A methionine, flanked by a glycine and a proline and set just beyond a cysteine, marks one loop of a TRASH domain-containing protein from Bacteroidota. This protein is the target, and the binder is a nanobody modelled against the loop and its neighbouring helices. All the structures here, and all the gains and losses in binding, come from prediction and not from experiment.

Target sequence: MRTNLAIASLMALSFAACDSSKPKETTPAPAATAIMPVDSTKSYDIALVNNKKDPACGMPVTAGIADTAHYKDKVLGFCGTECKNEFKKNPDALIAAAELK

Starting nanobody: DVQLVESGGGLVQPGGSLRLSCAASGFTDSIKVMGWFRQAPGKEREFIGAIRVSTGRTFYAVSVKGRFTISRDNSKNTLYLQMNSLRPEDTAVYYCAAYVYSSSTGEDEVYWGQGTLVTVSS

The two are predicted to dock like this:
Amino acid sequence: MRTNLAIASLMALSFAACDSSKPKETTPAPAATAIMPVDSTKSYDIALVNNKKDPACGMPVTAGIADTAHYKDKVLGFCGTECKNEFKKNPDALIAAAELK
Amino acid sequence: DVQLVESGGGLVQPGGSLRLSCAASGFTDSIKVMGWFRQAPGKEREFIGAIRVSTGRTFYAVSVKGRFTISRDNSKNTLYLQMNSLRPEDTAVYYCAAYVYSSSTGEDEVYWGQGTLVTVSS
């Protein structure tokens, strides 16, 4: 297609499928049961983490959660492992940027 | 609204280089973070890197650190991804993303481009 799998894959899978049919956040729309990680490289559900933003890069967790870490009794989601590693360098200084929920 | 348009994808040999661009338009003054993601066929979307607009600070996935460079032209509202030392495993559709805080709704929103295909093949 010109308007083929690539376009359908882009439109359907890049945003809707990866976000588990999550619309823009006007109210929390958890899809906790949509993602069941069988390995550590799978994306995680937003409901599994206690933060709104990646504390290192600032991207909302709604963009995707590829890694997690504990901070005290909380679980934090990160866009990627580099952001997690950056957070671990100075967690007390960066925790406010996570906007815990 | 913010609209993102990626360009610069194509076919390249291993070891080669490409530069991707992402032109942002609309309410671009509200963009807080821009980033690159990629998705290979049959795989989950993978974070590549991001830049905080206010500070210019960059973050990279381990798989691309040292080979890819993110930069942003503030005057053109354009995000770049310079990709060097490309490998076949870098083959994917590359997406630009922008985090926007909407003062009118008080909501955090992430906008995505259409993607640009990068194929690295020997």

Numbering runs sequentially along each chain and follows no antibody scheme. The nanobody's CDR loops meet the target from Lys53 to Pro60, while its framework adds aromatic contacts with the target's Ala63 and the segment around Cys79. Each trial is compared with the template, the best design up to that point.

The first trial puts alanine in place of Gly35, glycine in place of Arg57 and glutamate in place of Asp108. In the template, Gly35 grazes the target's Met59, while Arg57 and Asp108 form salt bridges with its Glu86 and Lys53, respectively. The variant is expected to be a weaker binder. It cannot be placed reliably on the target, and the loss cannot be assigned to any one mutation.

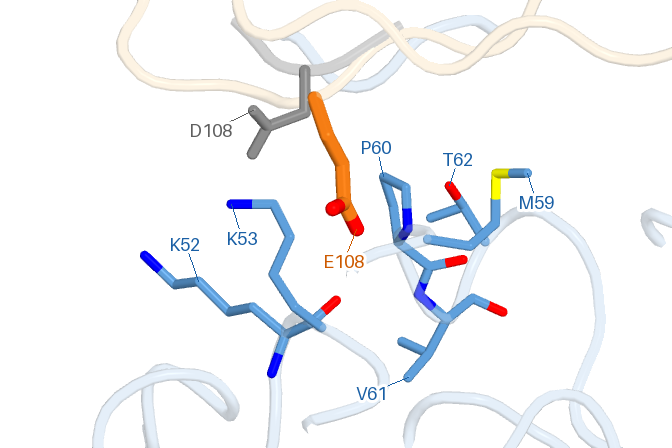
Glutamate in place of Asp108 near the target's Lys52, Lys53 and Pro60, with the old side chain gray, the new one orange and target residues blue. Here and below, any dashes link polar atoms that lie close in one sampled model; the discussion ignores those that don't recur across predictions.

The second trial has tryptophan in place of Val110, a CDR3 residue that rests against the target's Pro60. Weaker binding is expected. No dependable model of the complex emerges, though the indole ring may simply be too bulky for the space beside the proline.

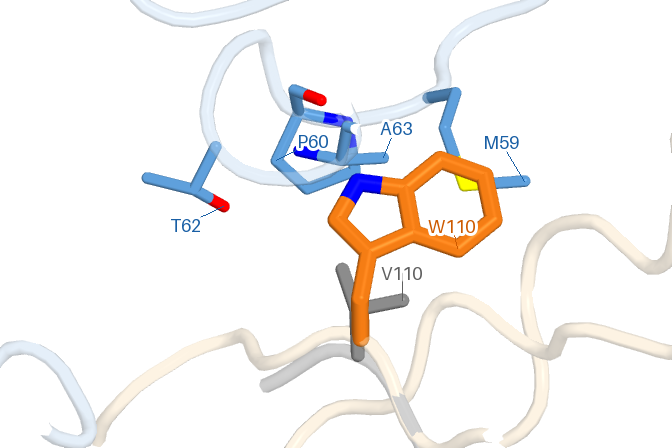
Tryptophan in place of Val110, beside the target's Pro60 and Ala63.

In CDR2, the third trial tests phenylalanine in place of Arg52, which lies against the target's Cys57 and hydrogen-bonds to the backbone of Ala56 and Cys57. This design is also expected to be a weaker binder. Its contacts are uncertain, but a phenyl ring has no donors for backbone carbonyls, which plausibly accounts for the loss.

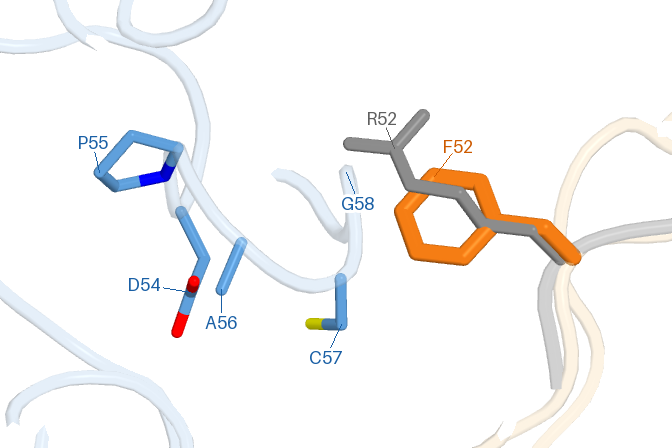
Phenylalanine in place of Arg52, near the target's Pro55, Ala56 and Cys57.

The fourth trial returns to the contact with the target's Pro60, using serine in place of Val110. The prediction is a weaker binder, with no well-defined position on the target. A small hydroxyl side chain probably offers too little nonpolar surface to the proline ring.

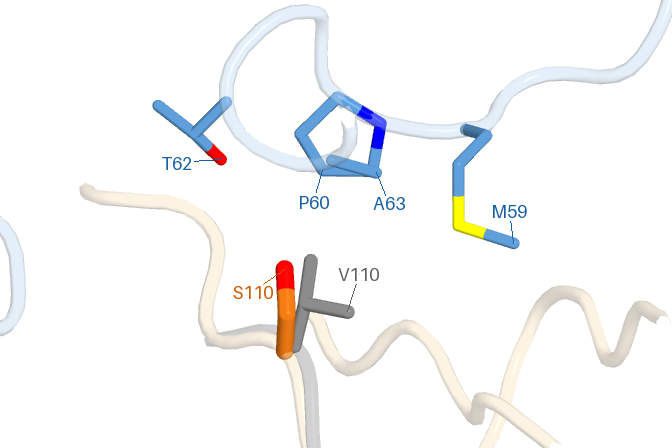
Serine in place of Val110, beside the target's Pro60 and Ala63.

Valine in place of Ala97, at the base of CDR3, makes up the fifth trial. The alanine only brushes the target's Met59. The mutant is expected to bind more weakly. Its placement is unresolved, so crowding by the branched side chain is only a possible explanation.

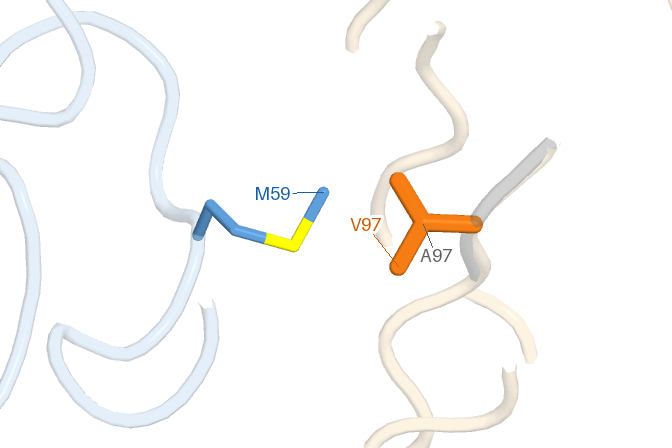
Valine in place of Ala97, with the target's Met59.

The sixth trial, still on the starting design, sets leucine in place of Val110, the neighbour of the target's Pro60. The result is expected to be a far stronger binder, and it becomes the template. Leucine keeps the proline contact and also reaches the target's Ala63. The nanobody shifts, so that its Asp108 loses the salt bridge to the target's Lys53 and its Lys32 approaches that same positive charge. A gain despite these apparent costs suggests that the nonpolar fit matters greatly, with leucine reaching further than valine or serine without the bulk of tryptophan.

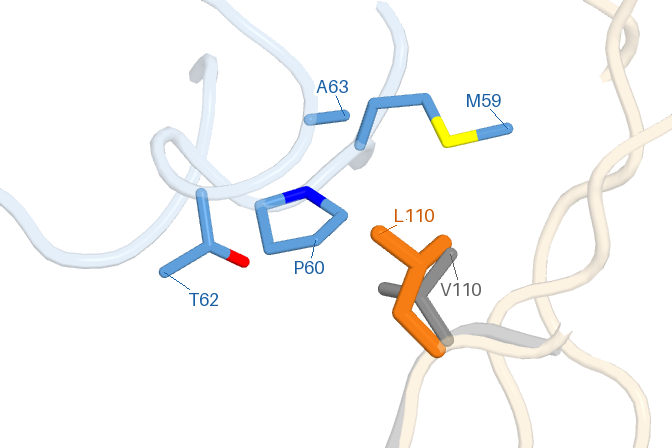
Leucine in place of Val110, with the target's Met59, Pro60, Thr62 and Ala63.

The seventh trial combines asparagine in place of Val33, leucine in place of Arg52 and valine in place of Leu110. In the template, Val33 covers the target's Gly58 and Met59, Arg52 touches its Cys57 and bonds to the backbone of its Pro55 and Ala56, and Leu110 spans its Pro60 and Ala63. A far weaker binder is expected. No reliable complex is modelled, and with the target loop disturbed at several points, each mutation's share is unknown.

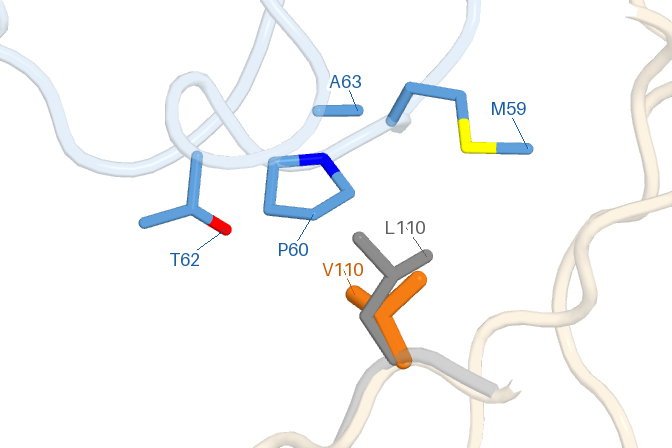
Valine in place of Leu110, beside the target's Pro60 and Ala63.

The eighth trial introduces aspartate in place of Ser54, a CDR2 residue with no lasting contact with the target. This variant is expected to be a stronger binder, and the mutation is carried forward. The aspartate makes no steady contact either. The nanobody settles differently, its Phe47 leaving the target's Cys83 and its Arg52 giving up the bond to the target's Pro55. These contacts do not explain the gain.

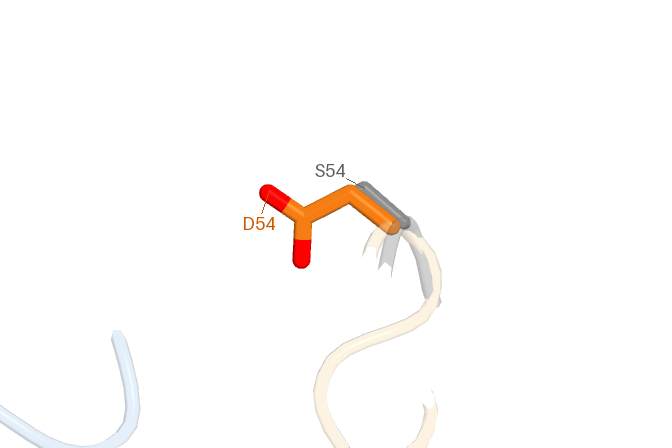
Aspartate in place of Ser54, with no target residue near enough to be drawn.

The ninth trial brings threonine in place of Arg57, asparagine in place of Tyr99 and aspartate in place of Ser102. Arg57 pairs with the target's Glu86, Tyr99 leans on its Lys53 and Pro60, and Ser102 has no regular partner. Together they are expected to give a stronger binder, and all three enter the template. Asn99 stays against Pro60 and adds a hydrogen bond to the backbone of the target's Gly58, while the binder's Asp108 regains its salt bridge with Lys53. Neither Thr57 nor Asp102 holds a contact. The new backbone bond is a plausible cause, although the trial does not isolate it. The salt bridge to Glu86 appears dispensable in this setting.

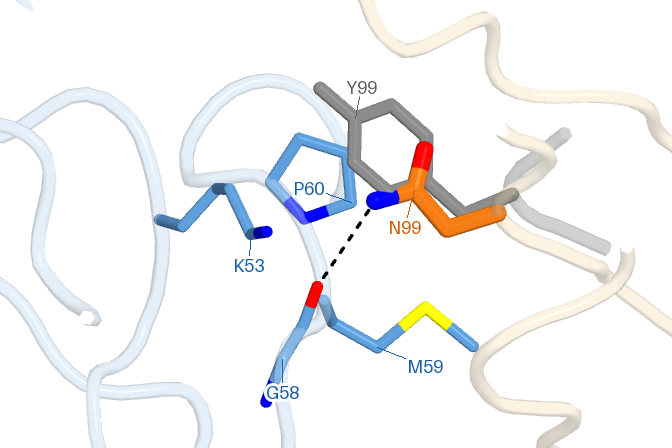
Asparagine in place of Tyr99, with the target's Lys53, Gly58 and Pro60.

In the tenth trial, glycine stands in place of Ala50, valine in place of Phe59 and glutamate in place of Asn99. Ala50 just reaches the target's Cys57, Phe59 lies across its Ala56, Cys57, Glu82, Cys83 and Glu86, and Asn99 engages its Gly58 and Pro60. The design is expected to be a much weaker binder. In a shifted complex, Gly50 has no steady contact and Val59 keeps only Cys57. The new glutamate touches Pro60 and forms a salt bridge with the target's Lys53, but the Gly58 bond is gone. The added charge pair seems unable to repay the lost packing and hydrogen bonding, though the mutations cannot be weighed separately.

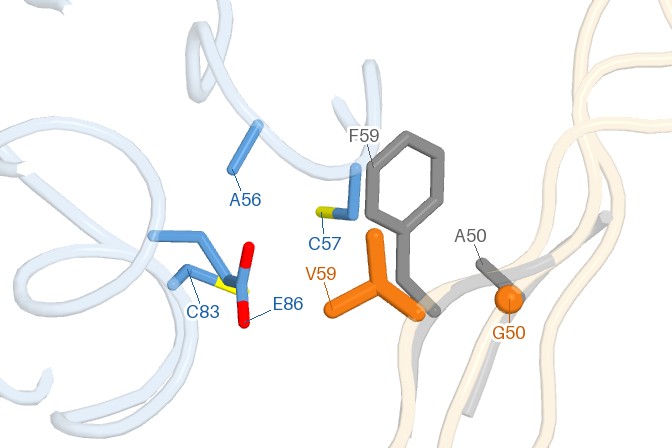
Valine in place of Phe59 and glycine in place of Ala50, with the target's Ala56, Cys57, Cys83 and Glu86.

The eleventh trial makes a single mutation, isoleucine in place of Phe59, whose ring links the target's Cys57 loop to its Cys83 helix. The expectation is a weaker binder. Isoleucine retains most of the ring's partners but misses the target's Ala56. As the nanobody moves, its Arg52 slips off Cys57 and its Tyr60 backbone loses a hydrogen bond to the target's Glu82. A broad, flat ring probably fits this surface better than a branched aliphatic group.

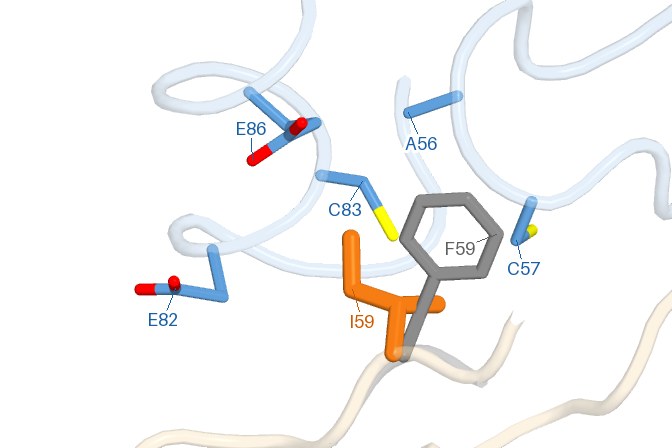
Isoleucine in place of Phe59, with the target's Ala56, Cys57, Glu82, Cys83 and Glu86.

For the twelfth trial, tyrosine goes in place of Val33, the CDR1 residue lying on the target's Gly58 and Met59. Binding is expected to be far weaker. The variant finds no convincing position, perhaps because the target loop runs too close here to admit a large ring.

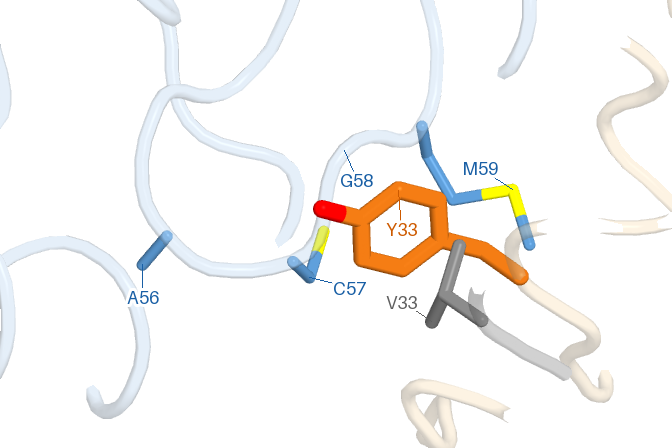
Tyrosine in place of Val33, near the target's Gly58 and Met59.

The thirteenth trial examines leucine in place of Arg52 on its own. In this template the arginine touches the target's Cys57 and hydrogen-bonds to the backbone of its Ala56. The mutant is expected to be a far weaker binder. Leucine preserves the cysteine contact but cannot make the bond. Taken with the earlier phenylalanine, this suggests that nonpolar contact is no substitute for the arginine's polar tip.

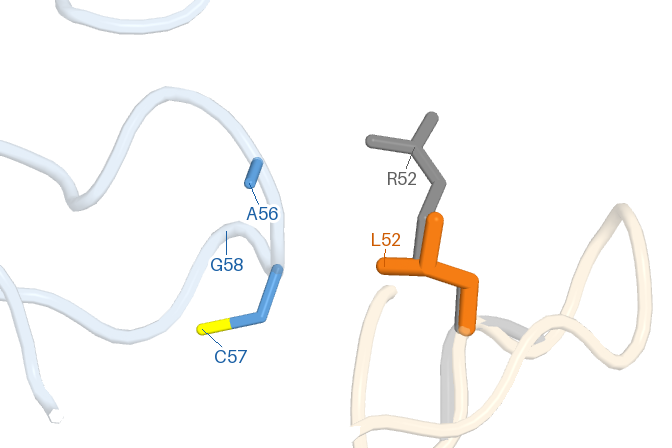
Leucine in place of Arg52, with the target's Ala56, Cys57 and Gly58.

Glycine in place of Leu110, in the fourteenth trial, removes the side chain that spans the target's Pro60 and Ala63. A much weaker binder is predicted. The nanobody shifts, and the glycine scarcely meets the proline and no longer reaches the alanine. This supports the inference that the space needs filling with an aliphatic group of the proper size.

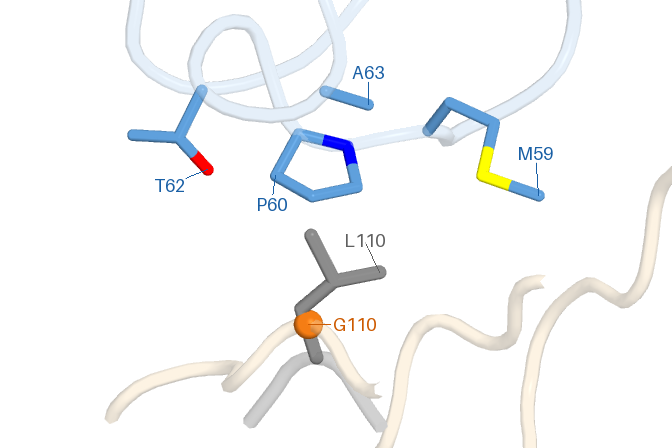
Glycine in place of Leu110, beside the target's Pro60 and Ala63.

The fifteenth trial uses leucine in place of Asn99, which bonds to the backbone of the target's Gly58 and rests on its Pro60. This variant is expected to be a weaker binder. In a shifted complex, leucine contacts the target's Lys53 and Pro60 but makes no hydrogen bond. Since the two side chains are similar in size, the amide's bond is the likely difference.

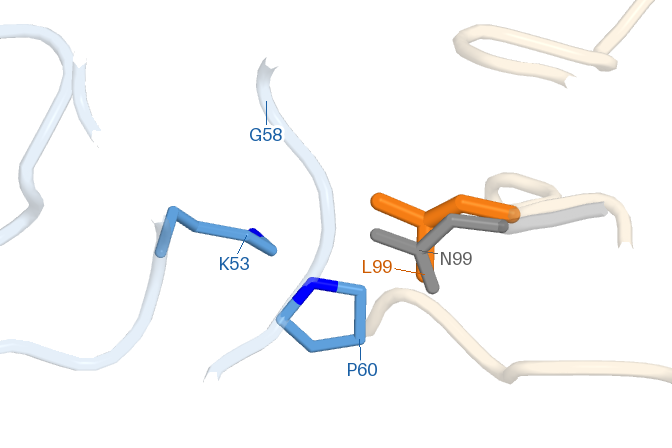
Leucine in place of Asn99, with the target's Lys53, Gly58 and Pro60.

The sixteenth trial joins phenylalanine in place of Gly35, arginine in place of Phe59 and glutamate in place of Asp108. Gly35 sits at the edge of the target's Met59, Phe59 covers the surface around its Cys57 and Cys83, and Asp108 pairs with its Lys53. The combination is expected to bind far more weakly. No trustworthy complex results. Crowding near the methionine and loss of the ring over the cysteines are both possible causes, and the trial cannot separate them.

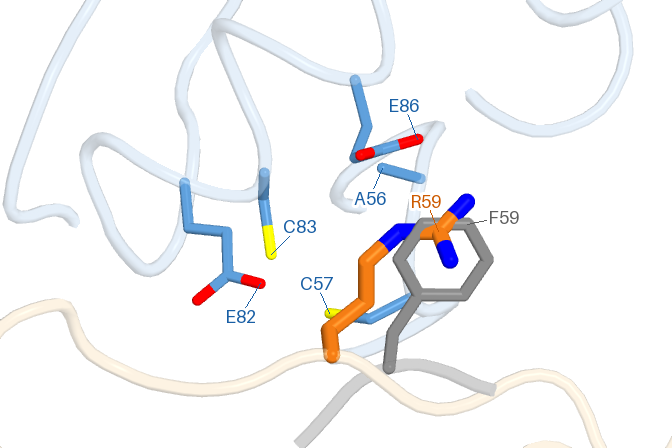
Arginine in place of Phe59, with the target's Cys57, Glu82, Cys83 and Glu86.

The seventeenth trial has only aspartate in place of Gly35, which lightly touches the target's Met59. It is expected to be a far weaker binder, so the template stands. The new contacts cannot be established, but a carboxylate beside the methionine would probably be both cramped and poorly solvated.

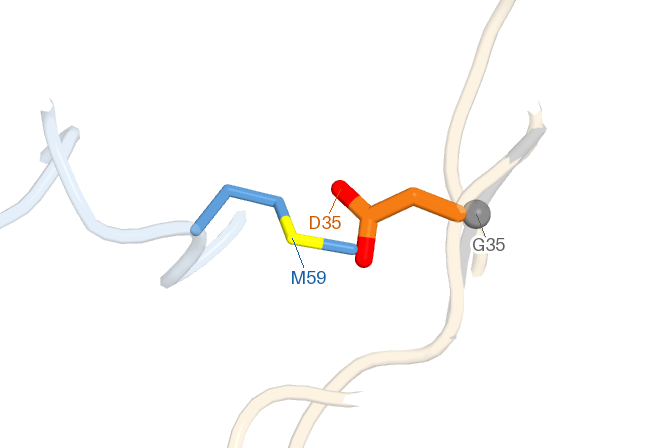
Aspartate in place of Gly35, with the target's Met59.

The best design overall is the template from the ninth trial, which carries Asp54, Thr57, Asn99, Asp102 and Leu110. It is expected to be a far stronger binder than the starting nanobody, and its interface is predicted with confidence.

Final nanobody: DVQLVESGGGLVQPGGSLRLSCAASGFTDSIKVMGWFRQAPGKEREFIGAIRVDTGTTFYAVSVKGRFTISRDNSKNTLYLQMNSLRPEDTAVYYCAANVYDSSTGEDELYWGQGTLVTVSS

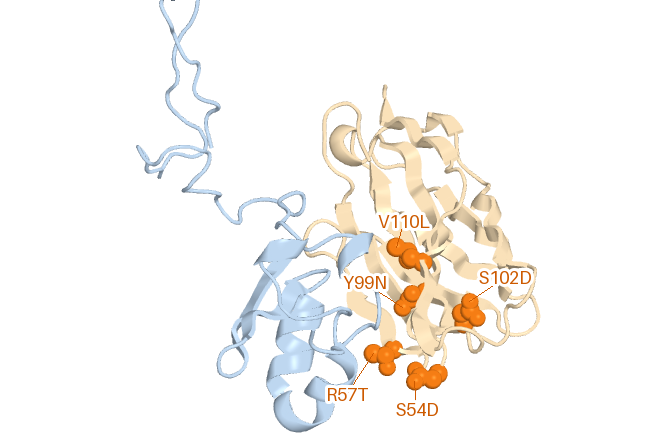
The whole final complex, with the target pale blue, the binder pale orange and the side chains that differ from the start as orange spheres.

The predictions favor a binder that surrounds the target's methionine loop with closely sized nonpolar side chains and hydrogen-bonds to its backbone. They prefer leucine at binder position 110, over the target's Pro60 and Ala63, and phenylalanine at 59, across its Cys57 and Cys83. The backbone bonds come from the binder's Arg52 and Asn99, directed at the target's Ala56 and Gly58. Near the methionine itself, the binder's Val33, Gly35 and Ala97 are best kept small. Its framework residues Phe37, Phe47 and Trp112 complete the modelled packing, and its Lys65 and Asp108 supply salt bridges, though none of these is tested alone. Its Asp54 is favored for reasons the contacts leave open. The predictions argue against adding bulk or charge beside the methionine, placing a very small or very large residue at 110, giving up the ring at 59, and trading either backbone hydrogen bond for hydrophobic contact.